# Fitting a nanobody to a death-on-curing family protein

The starting design is a nanobody that lies across a mostly helical face of its target, a death-on-curing family protein from Methanomicrobiaceae. Every structure and binding outcome here is computed rather than measured.

Target: MVDLTVKMIIEVQIHIIMASKHQEDERTEGLVRDYGTLDYLVDEMNYINDSCTKAALMLHGIASRHPFYQGNKRTALAIAEIILMLEGGWYIAAEDEAIDLYVREVACYQHDLNEVKCWLQKNCQKM

Starting nanobody: QVQLQESGGGLVQPGGSLRLSCAASGTSNRFTFFGWYRQAPGKERELVASIFPDDSEAYAESVEGRFTISRDNVKNTLYLQMNSLKPEDTAMYYCRDIVLWSWGQGTQVTVSS

Predicted starting complex, target first:
Amino acid sequence: MVDLTVKMIIEVQIHIIMASKHQEDERTEGLVRDYGTLDYLVDEMNYINDSCTKAALMLHGIASRHPFYQGNKRTALAIAEIILMLEGGWYIAAEDEAIDLYVREVACYQHDLNEVKCWLQKNCQKM
Amino acid sequence: QVQLQESGGGLVQPGGSLRLSCAASGTSNRFTFFGWYRQAPGKERELVASIFPDDSEAYAESVEGRFTISRDNVKNTLYLQMNSLKPEDTAMYYCRDIVLWSWGQGTQVTVSS
Repeated sequence: MVDLTVKMIIEVQIHIIMASKHQEDERTEGLVRDYGTLDYLVDEMNYINDSCTKAALMLHGIASRHPFYQGNKRTALAIAEIILMLEGGWYIAAEDEAIDLYVREVACYQHDLNEVKCWLQKNCQKM
Repeated sequence: QVQLQESGGGLVQPGGSLRLSCAASGTSNRFTFFGWYRQAPGKERELVASIFPDDSEAYAESVEGRFTISRDNVKNTLYLQMNSLKPEDTAMYYCRDIVLWSWGQGTQVTVSS
């Protein structure tokens, strides 16, 4: 299993920002607003055995706590799906528009961790 | 965003082979997760193969042993080698940058006698 680390999360954010055409993303690659949140989320995964719960922790935690200046929603989604794929061969199978809407709702504090876990359980498929 | 262009689809007889290509442009290769998905008429889009940054691979059970995902980081190109093709492999095939949630436009594979 590829180990999820703070460095890996930041590299995913860098990839997202460098590929982005959004003006607000310019020069924000690798800029972390809150390293403490990233440390906390990675440490909390050590106490979780269930890959769906790990993915929910990262999706909820990154999207709603905003550890980056830009790319929090996109990074949260990418990290959650990476965990699902690596740990159990699961992937998010919802329509792109539904995913985008849901992640925006999470970023706006409209869903708690348990709700995110339930949403993932309903919207993932096994390879 | 990254631009993805699939090619290599076509009509092939059962038991035949095809090699799909996906050219990626407009991005750095610092960190890459890629996948091939397919969508048959009237069905949900499904993940059939994925490749991770350490070059490890995962396959859907329906294609394991017949399909091989690979990449060429010099050419920035992702491949899907499809052997022993069956009529049920008929679908539009899409490559995807998993991190960016970016899709190509697709290439049609039709397996028919």

Numbering is sequential along each chain, with no antibody scheme. Residues belong to the binder unless marked as the target's.

In the CDR3 loop, Val99 and Leu100 cover target His15 and Ile16, Arg96 pairs with target Glu81, and Trp101 hydrogen-bonds to target Asp96. Phe31 and Phe33 of CDR1 and Phe52 of CDR2 rest on a hydrophobic surface that includes target Met8, Val12, Ile82 and Met85. The framework leans on target Tyr91.

Each round mutates the incumbent, the best design so far, and only advantageous changes are carried forward.

## 1. What does Thr27Lys/Ala58Ile/Arg96Tyr/Leu100Tyr do?

Result: The set is predicted to be strongly damaging. No reliable pose emerges, so contacts cannot explain why, although tyrosine lacks the charge that pairs Arg96 with target Glu81.

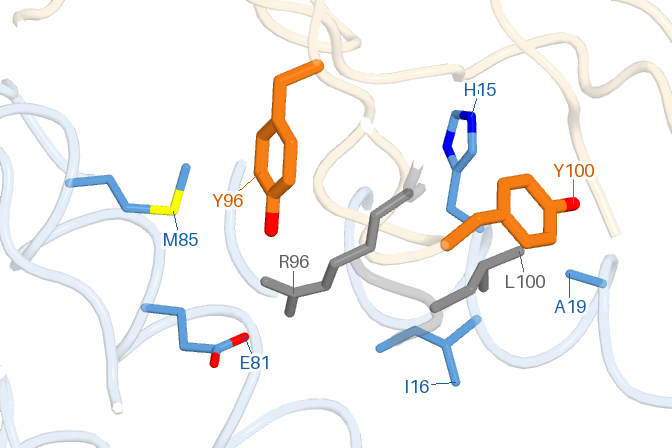
Leu100Tyr and Arg96Tyr near target His15, Ile16 and Glu81, with old side chains gray, new ones orange and target residues blue. Only one of the repeated predictions is pictured each time, with dashes for its possible hydrogen bonds; the text counts only contacts that most of the models share.

## 2. How does Phe31Tyr/Asp54Gly/Val99Thr fare?

Result: Severe damage is predicted. Residue 31 leaves target Met8 and Val12 for Glu11, Gly54 loses target Val2, and Thr99 brings a hydroxyl to the patch at target Ile16. Poorer hydrophobic packing may be responsible.

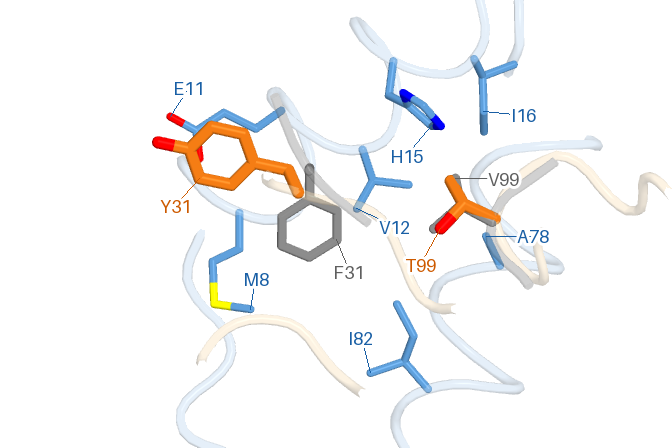
Val99Thr and Phe31Tyr beside target Met8, Glu11, Val12 and Ile16.

## 3. What about Leu100Gly alone?

Result: This mutation is predicted to be highly damaging. Leucine covers target His15, Ile16 and Ala19, and with glycine the binder cannot be placed reliably. That suggests the side chain is a hydrophobic anchor.

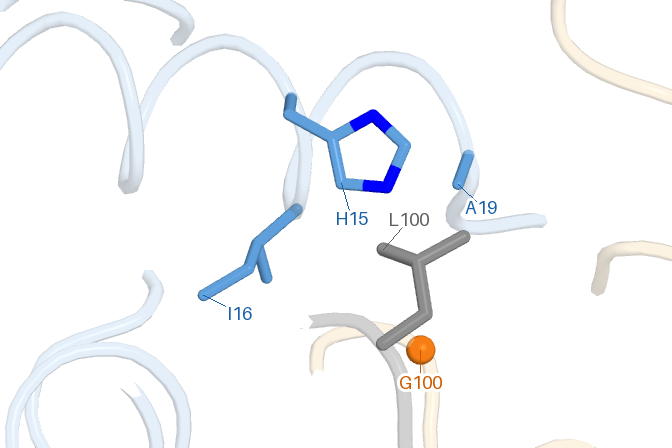
Leu100Gly opposite target His15, Ile16 and Ala19.

## 4. What comes of Phe33Leu/Asp54Tyr/Tyr59Gln?

Result: The trio is predicted to be damaging. Leu33 adds contact with target Met85, and Tyr54 hydrogen-bonds to target Glu11. However, Arg96 loses its salt bridge and Tyr37 leaves target Tyr91, which may outweigh the gains.

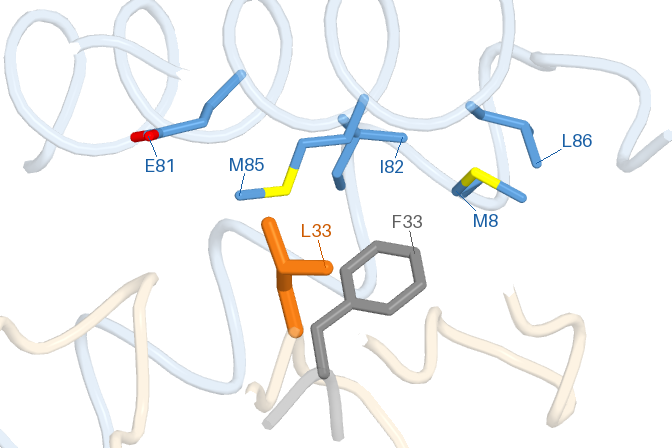
Phe33Leu beside target Ile82 and Met85.

## 5. What follows from Ser50Asp/Tyr59Ile/Arg96Lys/Leu100Gly?

Result: The predicted effect is severely damaging. The binder adopts a different pose, with Asp50 at target His15 and Lys96 pairing with target Glu11 instead of Glu81. Given round 3, losing Leu100 could be cause enough.

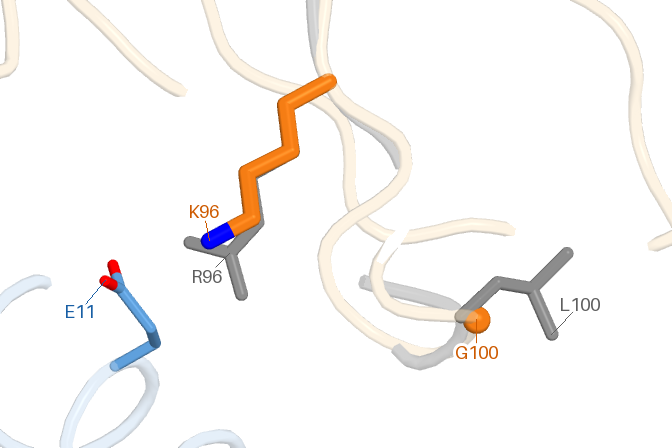
Leu100Gly and Arg96Lys with target Glu11, the old binder overlaid on the new pose.

## 6. How does Arg30Lys/Phe31Asn/Tyr59His/Asp97Arg compare?

Result: It is predicted to be strongly damaging. The mutations remove a ring from target Met8 and Val12 and reverse the charge beside target His15. Without a trustworthy pose, the cause stays open.

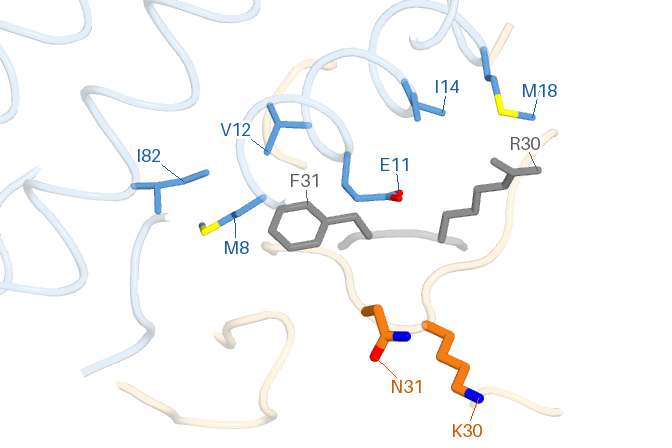
Phe31Asn and Arg30Lys near target Met8, Glu11 and Val12, the variant overlaid on the earlier pose.

## 7. What does Thr32Phe/Phe33Gln/Pro53Phe/Ala58Arg do?

Result: The combination is predicted to be advantageous and becomes the incumbent. Previously unengaged positions join the interface: Phe32 lies against target Glu11, Val12 and His15, and Phe53 meets target Met8. Arg58 reaches farther than alanine, hydrogen-bonding to the backbone of target Leu86.

Gln33 only grazes the surface, and Arg96 switches from target Glu81 to target Asp96. Broader packing plausibly drives the gain, but no single mutation can claim it.

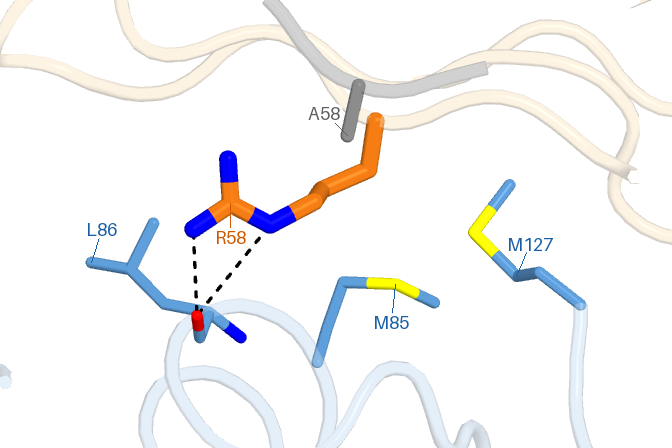
Ala58Arg beside target Met85, Leu86 and Met127.

## 8. How does Arg30Lys/Phe52Leu/Trp101Arg fare?

Result: These mutations are predicted to be advantageous, and all are kept. Lys30 preserves a salt bridge to target Glu11, and Leu52 still covers target Met85 and Leu86. Like tryptophan, Arg101 touches target Leu77, but it also forms salt bridges with target Asp96 and Asp100. Matching this acidic patch may explain the gain, though that mutation is not tested alone.

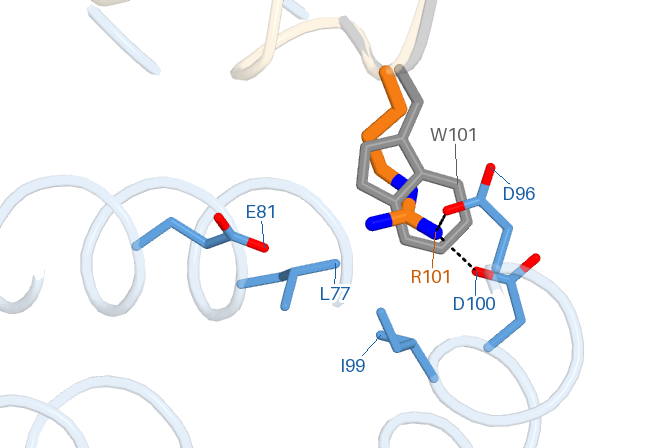
Trp101Arg near target Leu77, Asp96 and Asp100.

## 9. What about Val99Thr alone?

Result: The swap is predicted to be damaging. Valine sits against target Ile16 and Ala78, whereas threonine contacts target His15. The side chains are similar in shape, so polarity is the likely problem.

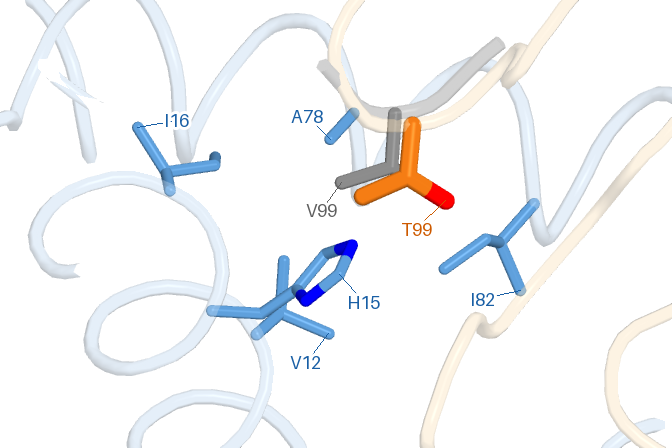
Val99Thr among target His15, Ile16 and Ala78.

## 10. What comes of Phe32Arg/Arg58Lys/Val99Thr?

Result: Heavy damage is predicted. Arg32 gives up packing against target Glu11 and Val12, Lys58 loses hydrogen bonds to the backbone of target Met85 and Leu86, and Thr99 makes only glancing contact. The changes at 32 and 58 together appear to compound the threonine penalty.

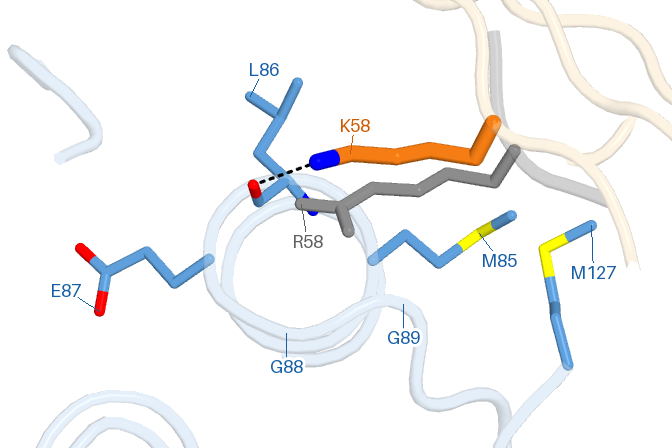
Arg58Lys beside target Met85, Leu86 and Met127.

## 11. What does Gln33Ile do?

Result: Isoleucine is predicted to be tolerated, with no clear gain, so Gln33 stays. Contact shifts from target Met85 to target Glu81 and Ile82, apparently an even trade.

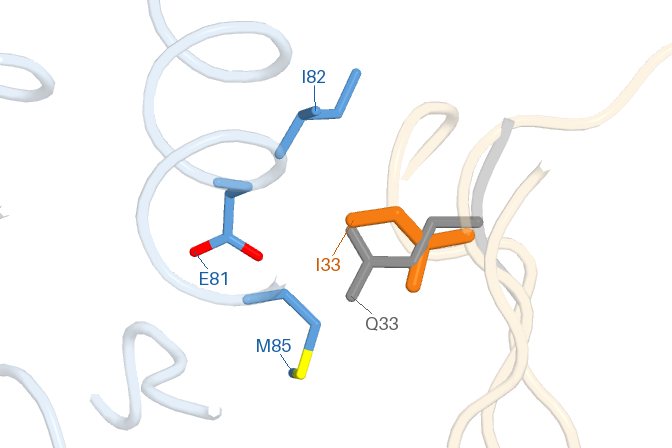
Gln33Ile facing target Glu81, Ile82 and Met85.

## 12. How does Asp97Glu compare?

Result: The longer acid is predicted to be damaging. It hydrogen-bonds to target His15, which aspartate only brushes, but Gln33 and Ser50 lose target Met85. The new bond may come at the expense of fit elsewhere.

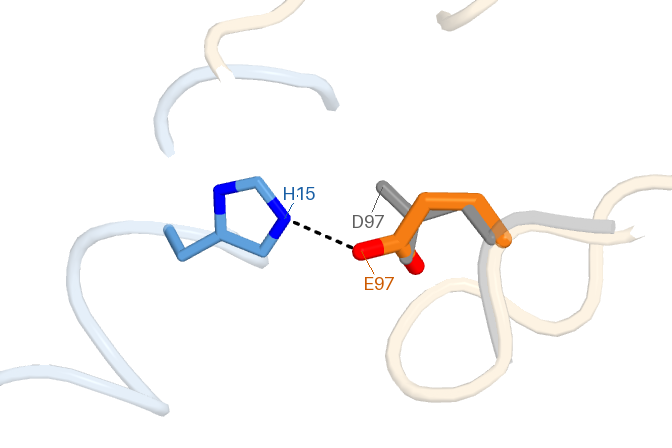
Asp97Glu next to target His15.

## 13. And Asp97His?

Result: Histidine is also predicted to be damaging. It finds no lasting partner, while Ser50 and Arg58 lose packing against target Met85. Aspartate may help indirectly, by shaping the loop.

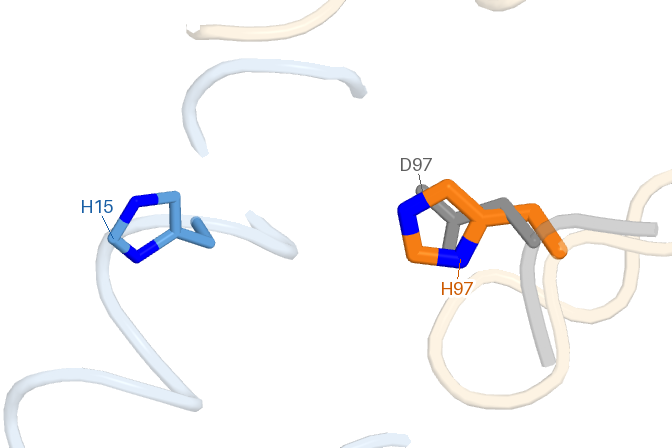
Asp97His with target His15.

## 14. What follows from Phe34Leu?

Result: Leucine is predicted to be advantageous and joins the incumbent. Neither side chain steadily touches the target, so contacts do not explain the gain. A change in the nanobody's internal packing is one possibility.

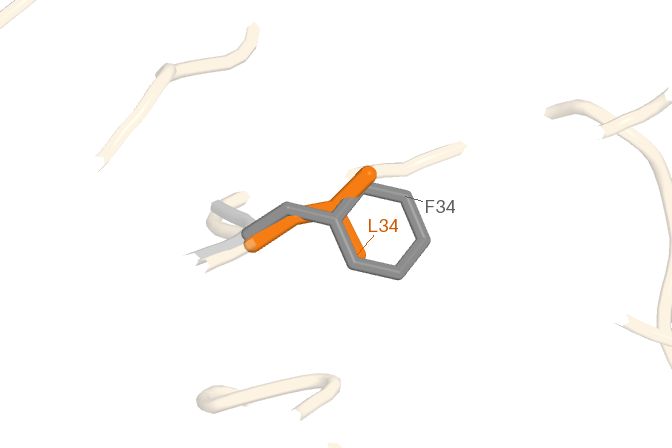
Phe34Leu, with no target residue close enough to draw.

## 15. How does Phe32Pro/Tyr59Phe/Arg96Leu fare?

Result: Together they are predicted to be very damaging. Pro32 abandons target Glu11, Val12, His15 and Ile82, and Leu96 cannot form the salt bridge to target Asp96. Either loss could matter, while residue 59 remains peripheral.

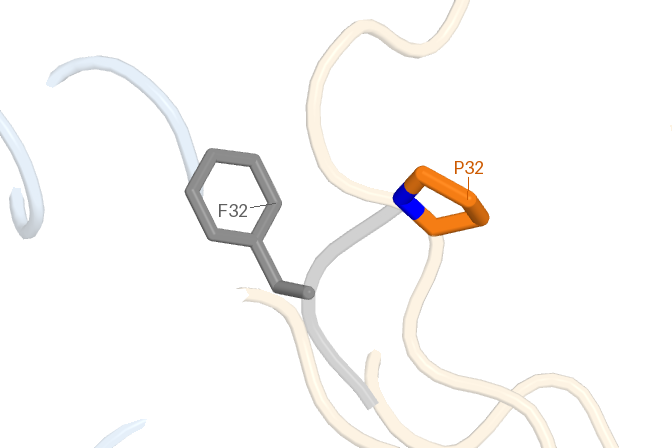
Phe32Pro, with the old binder overlaid on the new pose and no target residue close enough to draw.

## 16. What about Lys30Arg/Gln33Met/Arg58Lys?

Result: This set is predicted to be tolerated, leaving the incumbent in place. Arg30 still pairs with target Glu11. Lys58 lacks arginine's bonds to the target backbone, and Arg101 loses target Asp100, but Met33 spreads across target Glu81, Ile82 and Met85, perhaps compensating.

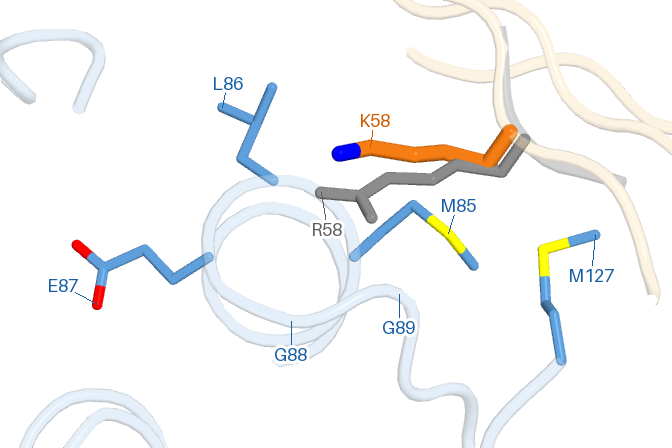
Arg58Lys near target Met85, Leu86, Gly89 and Met127.

## 17. What does Phe32Asn/Arg58Ala/Arg101Met do?

Result: The prediction is strongly damaging. Asn32 retains only target His15, and Ala58 only target Met127. Met101 still touches target Leu77 but has no charge for target Asp96 and Asp100. Several regions change at once, so blame cannot be divided.

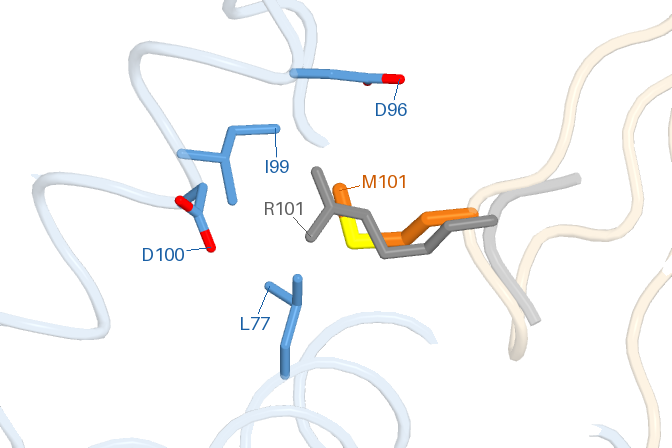
Arg101Met beside target Leu77, Asp96 and Asp100.

## 18. What comes of Thr27Gln/Asp97Tyr/Leu100Ser?

Result: Severe damage is predicted. Small, polar Ser100 vacates target His15, Ile16 and Ala19, Tyr97 makes no stable contact, and Gln27 merely skims the target. Losing leucine probably contributes, as in round 3.

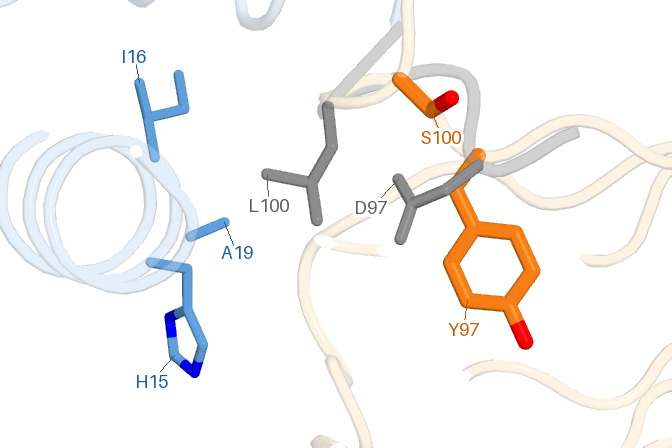
Leu100Ser and Asp97Tyr opposite target His15, Ile16 and Ala19.

## 19. How does Leu52Met/Tyr59Met/Leu100Asn compare?

Result: It is predicted to be damaging. Asn100 trades leucine's packing for a hydrogen bond to target His15, Met52 adds target Ile82, and Met59 stays marginal. The new contacts may soften the loss of leucine.

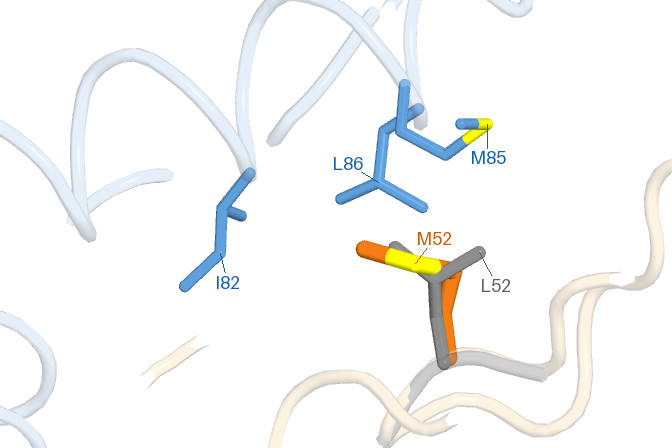
Leu52Met beside target Ile82, Met85 and Leu86.

## What this target wants

The best design is the incumbent from round 14, carrying Arg30Lys/Thr32Phe/Phe33Gln/Phe34Leu/Phe52Leu/Pro53Phe/Ala58Arg/Trp101Arg. Its predicted binding is far better than the starting design's, and its interface is modelled with confidence.

Final nanobody: QVQLQESGGGLVQPGGSLRLSCAASGTSNKFFQLGWYRQAPGKERELVASILFDDSERYAESVEGRFTISRDNVKNTLYLQMNSLKPEDTAMYYCRDIVLRSWGQGTQVTVSS

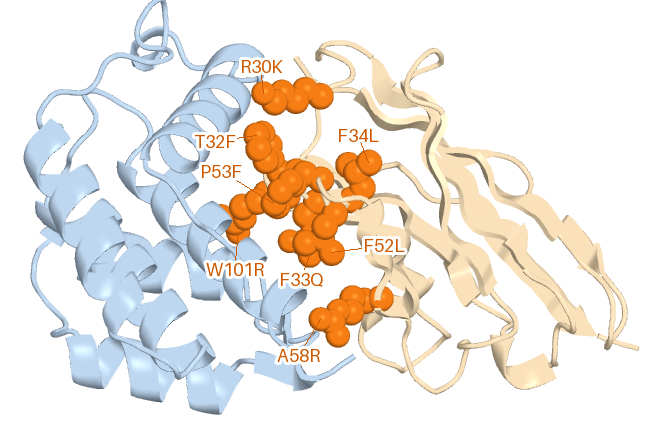
The final complex, with the target pale blue, the binder pale orange and side chains that differ from the start as orange spheres.

The predictions favor hydrophobic side chains against the target's helices. The clearest cases are Leu100 and Val99, each tested alone, which between them cover target His15, Ile16, Ala19, Ala78 and Ile82. Grouped mutations support an aromatic ring at 32, spanning target Val12 and Ile82, and nonpolar residues at 52 and 53 over target Met8, Met85 and Leu86.

Around that core, they favor positive side chains: lysine or arginine at 30 for target Glu11, and Arg96 and Arg101 for the acidic patch at target Asp96 and Asp100. Position 58 suits a long basic residue, with arginine reaching the target backbone. This evidence also comes from combinations.

Position 33 accepts glutamine or isoleucine, and methionine within a group. Leu34 and Asp97 are preferred despite little or no direct contact. The predictions argue against shrinking Leu100, making 32, 99 or 100 polar, removing the charges at 96 and 101, and trading hydrophobic packing for a hydrogen bond to target His15.